Antibody Fv variants against a Thermococcus Mrr domain protein

The surface this antibody Fv covers is made largely of loops, where aromatic side chains lie among asparagines and lysines. It belongs to a restriction endonuclease type IV Mrr domain-containing protein from Thermococcus, and the sequence shown may be a single domain. All structures and binding effects here are computed, and none is measured.

Target sequence: MEGFKIKIKALTNEIIEISEMMGFKAVKELFTRDGARIDLAILKENEKILAIEFENSYKWIKQRVLYNAIKAHRDGFNRLWIVYPFNNKPLKNSWVGSFIEELGVEIEVVHPKEIGKKLKEFLKSL

Starting design: VH: QVQLVQSGAEVKKPGASVKVSCKAFGYTFTDYYMHWVRQAPGQGLEWVGWIDPEDGETRYAQKFQGRVTMTRDTSISTAYMELSRLRSDDTAVYYCARALEGDSDILGSWGQGTMVTVSS VL: DIQMTQSPSSVSASVGDRVTIACQASQFIYDALNWYQQRPGKAPQLLIYAADSLASGVPSRFSGSGSGTDFTLTINSLQPEDFATYYCQQGLEYPNTFGGGTKLEIK

Predicted structure:
């Protein structure tokens, strides 16, 4: 009676498959110019569509979300999804969320179980 | 410094209701979920639910759904838990506990507990 | 629901001893495991959160380890105030659930 575990490799493959089937390019482990790494990036031609970061710990989550937003912003992404399996809402009533919006990054926390459906919906809306 | 002060002990008959209060001090009351946890005599801890004091949103453990109501009064920084249709196995100490961070499930600060005794 | 199983249910030890307490989740819970100490007649107090992070004011003789399904609380060099009941709790899914407790008694 074991519970489920996020398999980042399987989620990554699902995201890539959905993105490429819909005419987008997905890039794993996109390195920024200053040596940071974005877990997964969705691109169309030369346009940066969506940065995706996996977070499997709620330890220091607000600080890690802020760091992820800064990485996305510095590399030219205006949209960031944090894939996060816990029930708490790290952006709720948080100066971190407000600061990220002031940077011009649209951020969202997405549960692993919902990522495929949400990604399809988002890419269709473009 | 965070402090949670609960109302005094209650003795009730089966079928009655009880309402326990938890007054918060030393922090912004609306920024943190308030959890409720109970402990029957000689037993372990059992999560009852939480309330978000900002908007009044609640989550209850399924076994209490329909019998528990959590409310708050932000003007006096006080959370409430009401349990209805009491039975003898509801006899327990009821604790309020503030989330460590905002809406986390980490129970950082605890009230002193309120003993609720249900006896015929 | 995620069941949390603690072992042992009780342990006798002397001041100065090292004690370990185990907690096992029925499902994978990442690092969403918290430890609480409850002294007799008192409310619980947070000891460790997120498997291995000490809460504010907790002595360094307490440590936590583990991830996934198997977690351990270790108390090095027991002090008289450490004789209490210890509970683990998962924070991944509702309802939040606690282990059955481990009572640490003086030998």

Numbering is sequential along each chain and follows no antibody scheme. Binder residues are always marked heavy or light, and unmarked residues belong to the target.

At the start, light Tyr30 lies against Ile6, Asn56, Pro85 and Phe86, while light Leu92 meets Phe86 and Asn87. Heavy Ile106 rests on Tyr58. Heavy Asp52, heavy Glu57 and light Asp52 form salt bridges with Lys92, Lys89 and Lys59, respectively. Each step is compared with the working design, the best so far.

Step 1 combines heavy Asp31Lys, light Ala32Gly and light Tyr94Leu, and predicted binding improves. In CDR-H1, the new lysine grazes Asn93, where the aspartate has no steady partner. In CDR-L1, glycine gives up alanine's packing on Tyr58 and Phe86, keeping a faint contact with the latter. In CDR-L3, leucine meets Asn87 as tyrosine does. The hydrogen bond from light Leu92 to Asn87 now joins both backbones, while heavy Tyr33 loses its packing on Lys92 and light Asn34 its bond to Tyr58. Removing the alanine methyl may let the loops settle differently, but no mutation can be credited alone. All three are carried forward.

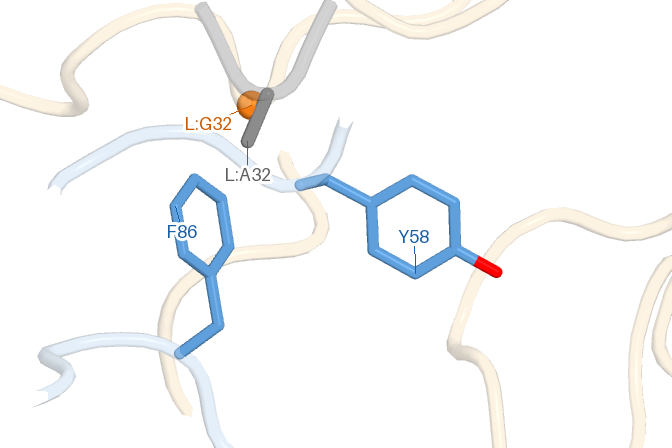
Light Ala32Gly beside Tyr58 and Phe86, with the old side chain in gray, the new one in orange and target residues in blue. The close-ups each come from a single predicted structure, whose polar contacts are dashed; the text counts only contacts that most of the models share.

Step 2 is heavy Asp105Pro, and the computed call is that binding is flat. The CDR-H3 aspartate only brushes Asn87, whereas the proline ring sits against Tyr58 and Asn88. Light Asn34 regains its bond to Tyr58, light Ser67 bonds to the Met1 backbone, and light Tyr30 trades Phe86 for Lys7. The added contacts bring no clear benefit, and the working design stays as it is.

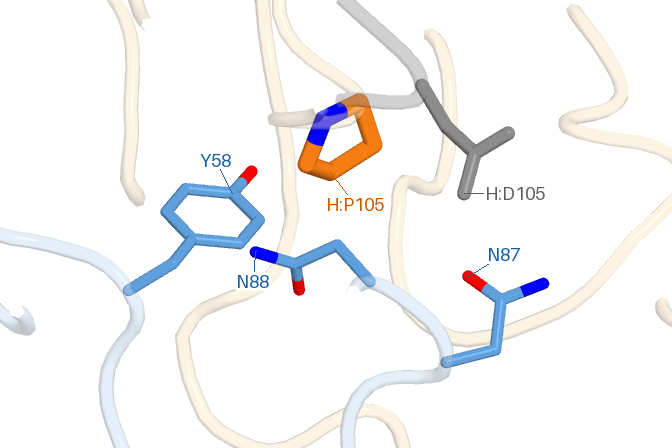
Heavy Asp105Pro with target Tyr58, Asn87 and Asn88.

Step 3 makes heavy Lys31Asp, light Asp31Met and light Ala50Val. Binding-wise, the variant is predicted to be severely impaired. It has no reliable pose, so only the old contacts offer clues. Heavy Lys31 is marginal, but light Asp31 hydrogen-bonds to Ser57, a role that suits methionine poorly. Light Ala50 lies against Lys59, where a branched valine may be too bulky. The mutations are dropped.

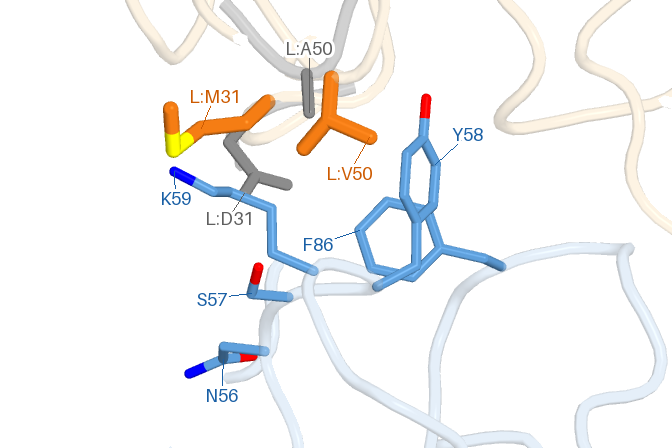
Light Asp31Met and light Ala50Val near target Ser57, Tyr58 and Lys59.

Step 4 brings heavy Ile106Val, light Glu93Asp and light Leu94Tyr, after which modelled binding improves. The smaller valine still rests on Tyr58. In CDR-L3, the shorter acid gives up a salt bridge with Lys113 and skims Asn87, which the restored tyrosine also contacts. Light Asp31 gains a hydrogen bond to the Lys59 backbone, and the bond from light Leu92 to Asn87 returns to its starting form. Shorter side chains may allow a closer fit, though their effects are not separated. All three enter the working design.

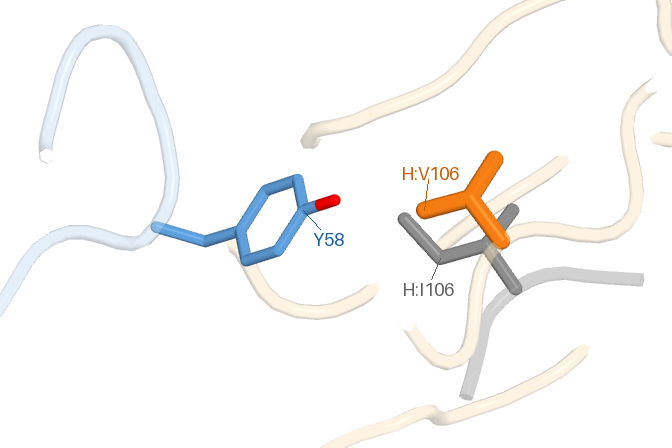
Heavy Ile106Val next to target Tyr58.

Step 5 joins light Tyr30Phe, light Asp52Ile and light Ser53Phe. The call is that predicted binding is far down. Without its hydroxyl, light residue 30 leaves Asn56 and Pro85 and lies against Phe4 and Phe86. In CDR-L2, isoleucine cannot keep the salt bridge to Lys59, although the neighboring phenylalanine covers Lys59 and Trp60 where serine makes little contact. The pose moves, and heavy Glu54 and heavy Asp103 lose their hydrogen bonds to Asn93 and the Lys89 backbone. New nonpolar contact seems a poor substitute for these polar ones, and nothing is kept.

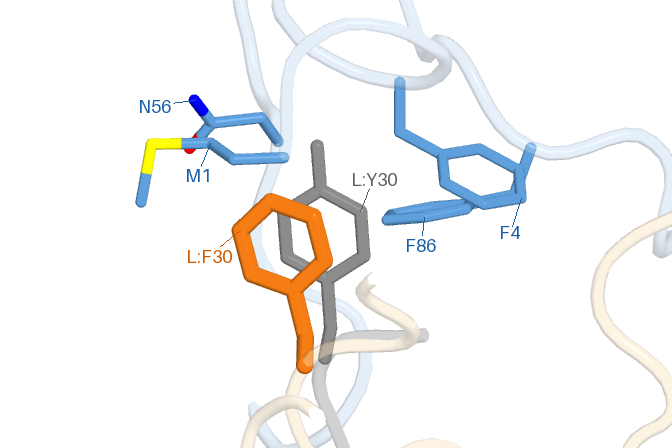
Light Tyr30Phe with target Met1, Phe4, Asn56 and Phe86, the earlier binder superimposed on the variant's pose.

Step 6 makes heavy Lys31Tyr, light Leu92Ile and light Asp93Gln. For binding, this variant is expected to be greatly impaired, and it cannot be placed on the target with confidence. Heavy Lys31 and light Asp93 make only glancing contacts beforehand, whereas light Leu92 fits against Pro85 and Phe86. Isoleucine branches nearer the backbone and might disturb that fit, though the other mutations may contribute. The working design stands.

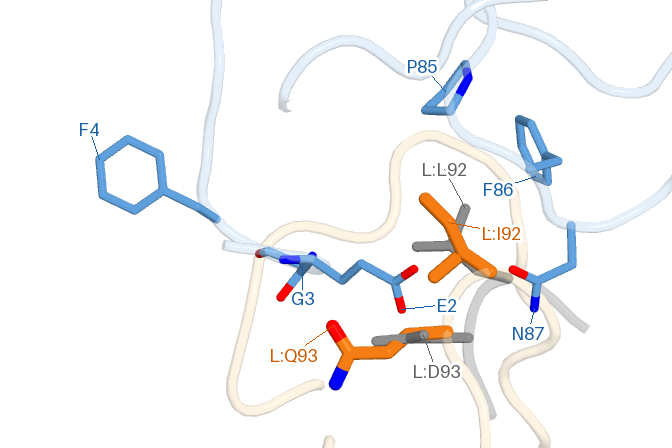
Light Leu92Ile and light Asp93Gln near target Phe4, Pro85, Phe86 and Asn87.

Step 7 combines heavy Lys31Asp, light Phe28Tyr and light Leu92Val, and computed binding deteriorates sharply. Heavy residue 31 still grazes Asn93, and light residue 28 still lies on Lys5. Valine keeps Phe86 and the backbone bond to Asn87 but no longer reaches Pro85. Light Asp31 loses its bond to the Lys59 backbone, while light Ala50 picks up Tyr58. As in step 6, leucine's shape may matter, but neither step isolates it. The variant is set aside.

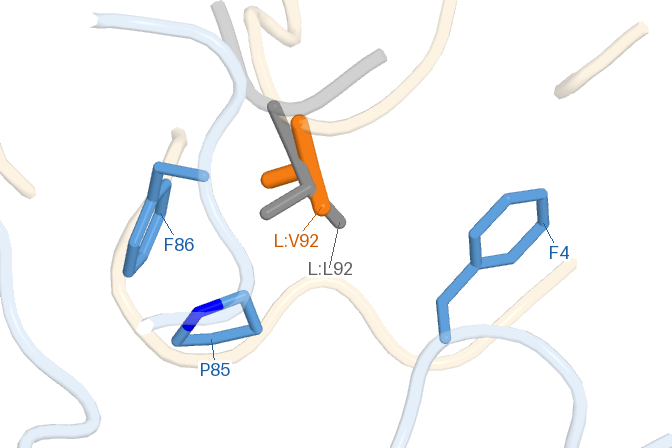
Light Leu92Val with target Phe4, Pro85 and Phe86.

Step 8 is heavy Glu57Gln with light Tyr30Asn and light Tyr94His, and the prediction is that binding is steeply down. No dependable pose emerges. Asparagine probably cannot span Asn56, Pro85 and Phe86 as light Tyr30 does. Histidine also offers Asn87 a smaller ring, and glutamine removes a negative charge lying loosely beside Lys89. None is retained.

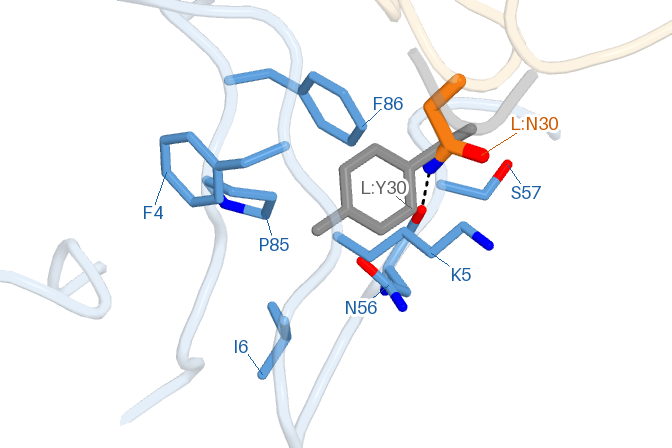
Light Tyr30Asn amid target Phe4, Asn56, Pro85 and Phe86.

Step 9 makes heavy Tyr33Pro alone. Binding-wise, the variant is modelled as badly impaired, with no trustworthy placement. This CDR-H1 tyrosine hardly reaches Lys92, so its target contact does not explain the loss. Proline may distort the loop's backbone or remove support the ring gives to neighboring loops. The tyrosine stays.

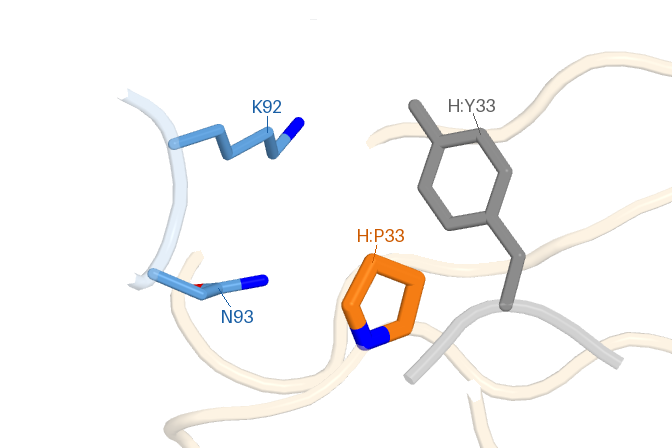
Heavy Tyr33Pro beside target Lys92 and Asn93.

Step 10 brings heavy Asp103Tyr, heavy Ser104Gly and light Tyr30Leu, after which predicted binding deteriorates greatly and the pose is uncertain. In the working design, heavy Asp103 lies along Asn88 and Lys89 and bonds to the Lys89 backbone, while heavy Ser104 bonds to Tyr58. A bulky ring and a glycine probably disrupt those bonds, and leucine lacks the flat face that light Tyr30 offers Pro85 and Phe86. The causes cannot be separated, and all three are dropped.

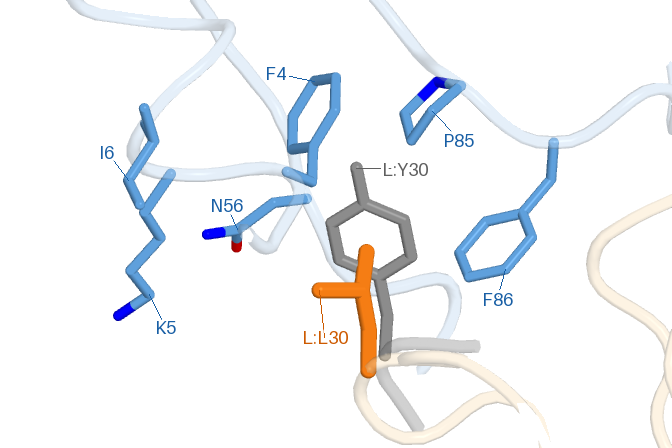
Light Tyr30Leu with target Phe4, Asn56, Pro85 and Phe86.

Step 11 combines heavy Glu101Asp, light Phe28Tyr and light Ser53Asp. The computed call is that binding is down. Heavy residue 101 exchanges a faint contact with Lys62 for a hydrogen bond to Tyr58, and heavy Tyr33 settles onto Lys92. Light residue 28 stays on Lys5, and light Asp53 merely brushes Lys59, as the serine does. These contacts do not account for the decline. The working design is unchanged.

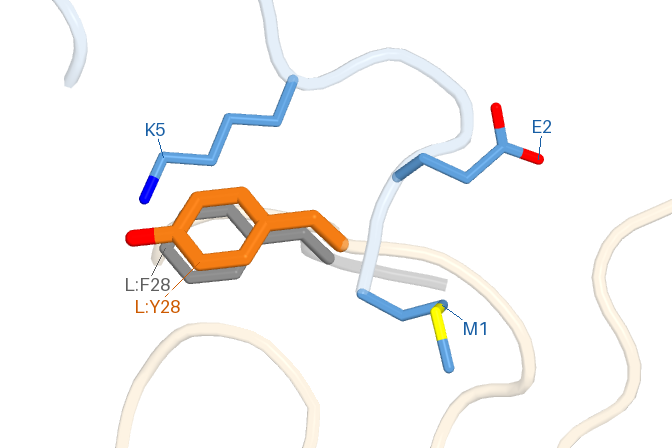
Light Phe28Tyr near target Met1, Glu2 and Lys5.

Step 12 is light Tyr30Trp, a variant whose binding is predicted to be impaired. The larger ring keeps Asn56 and Pro85 and reaches Phe4 and Lys7, but leaves Phe86. Next door, light Asp31 loses its hydrogen bonds to the backbone of Tyr58 and Lys59, suggesting that the indole nudges CDR-L1 out of position. Tyrosine is retained.

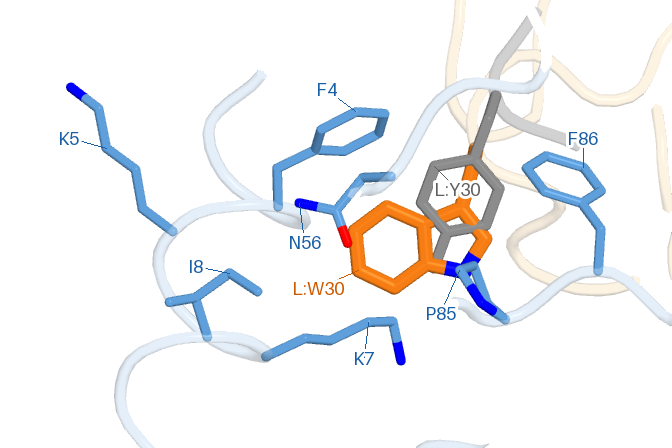
Light Tyr30Trp among target Phe4, Lys7, Asn56, Pro85 and Phe86.

Step 13 applies heavy Asp105Pro to the current working design, and modelled binding improves. The aspartate has no stable target contact here, while proline again sits against Tyr58 and Asn88. In CDR-H2, heavy Asp55 and heavy Glu57 gain salt bridges to Lys92 and heavy Asp52 bonds to Asn93, taking over from heavy Glu54. Heavy Ser104 loses its packing on Tyr58. Since the same mutation is neutral in step 2, its benefit appears to depend on the changes from step 4, perhaps the smaller adjacent heavy Val106. Proline is carried forward.

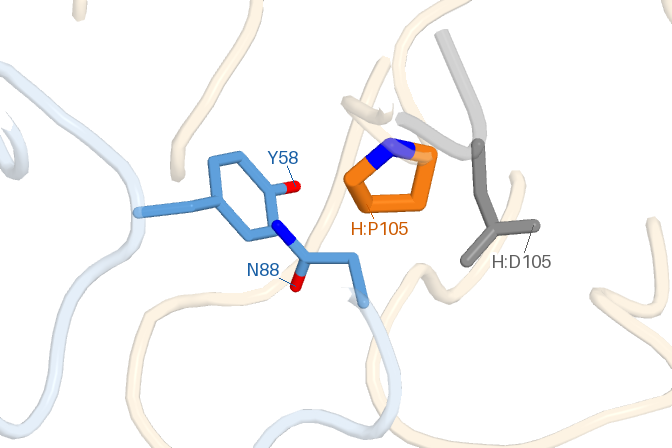
Heavy Asp105Pro with target Tyr58 and Asn88.

Step 14 is heavy Lys31Thr, and the call is that predicted binding is flat. Lysine only skims Asn93 and threonine has no lasting contact, so a positive charge seems unnecessary here. The working design keeps lysine.

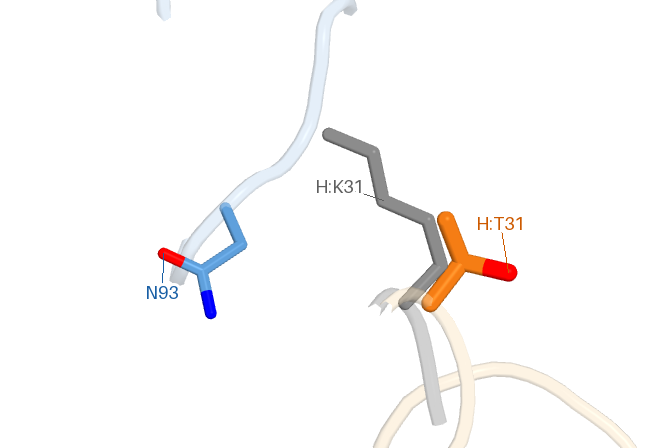
Heavy Lys31Thr beside target Asn93.

The best design overall comes from step 13. It carries heavy Asp31Lys, heavy Asp105Pro, heavy Ile106Val, light Ala32Gly and light Glu93Asp. Its interface is modelled confidently, and it is predicted to bind far better than the start.

Final design: VH: QVQLVQSGAEVKKPGASVKVSCKAFGYTFTKYYMHWVRQAPGQGLEWVGWIDPEDGETRYAQKFQGRVTMTRDTSISTAYMELSRLRSDDTAVYYCARALEGDSPVLGSWGQGTMVTVSS VL: DIQMTQSPSSVSASVGDRVTIACQASQFIYDGLNWYQQRPGKAPQLLIYAADSLASGVPSRFSGSGSGTDFTLTINSLQPEDFATYYCQQGLDYPNTFGGGTKLEIK

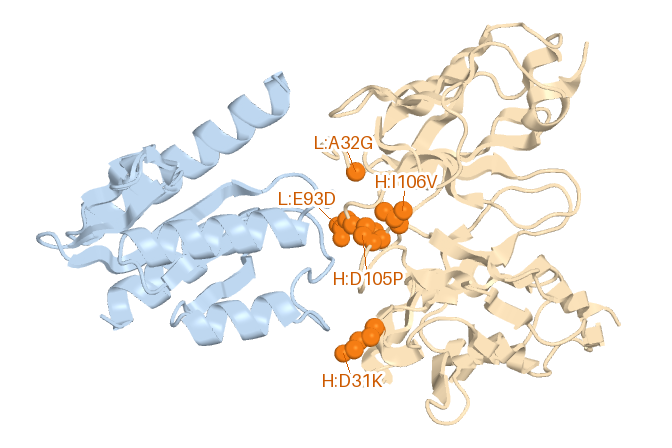
The whole final complex, with the target in pale blue, the binder in pale orange and side chains that differ from the start as orange spheres.

Against this target, the predictions favor closely fitted packing flanked by acids. Pro85 and Phe86 are best served by light Tyr30 and light Leu92, and Tyr58 by compact heavy Pro105 and heavy Val106. Acids at heavy 52, 55 and 57 complement Lys89 and Lys92, as light Asp52 does Lys59. Light Asp31 and heavy Asp103 supply short polar side chains for hydrogen bonds to Ser57 and the Lys89 backbone. Heavy 31 accepts lysine or threonine.

The predictions argue directly against proline at heavy 33 and tryptophan at light 30. With less certainty, because the mutations come in groups, they also disfavor smaller residues at light 30, isoleucine or valine at light 92, and hydrophobic replacements for the interface acids.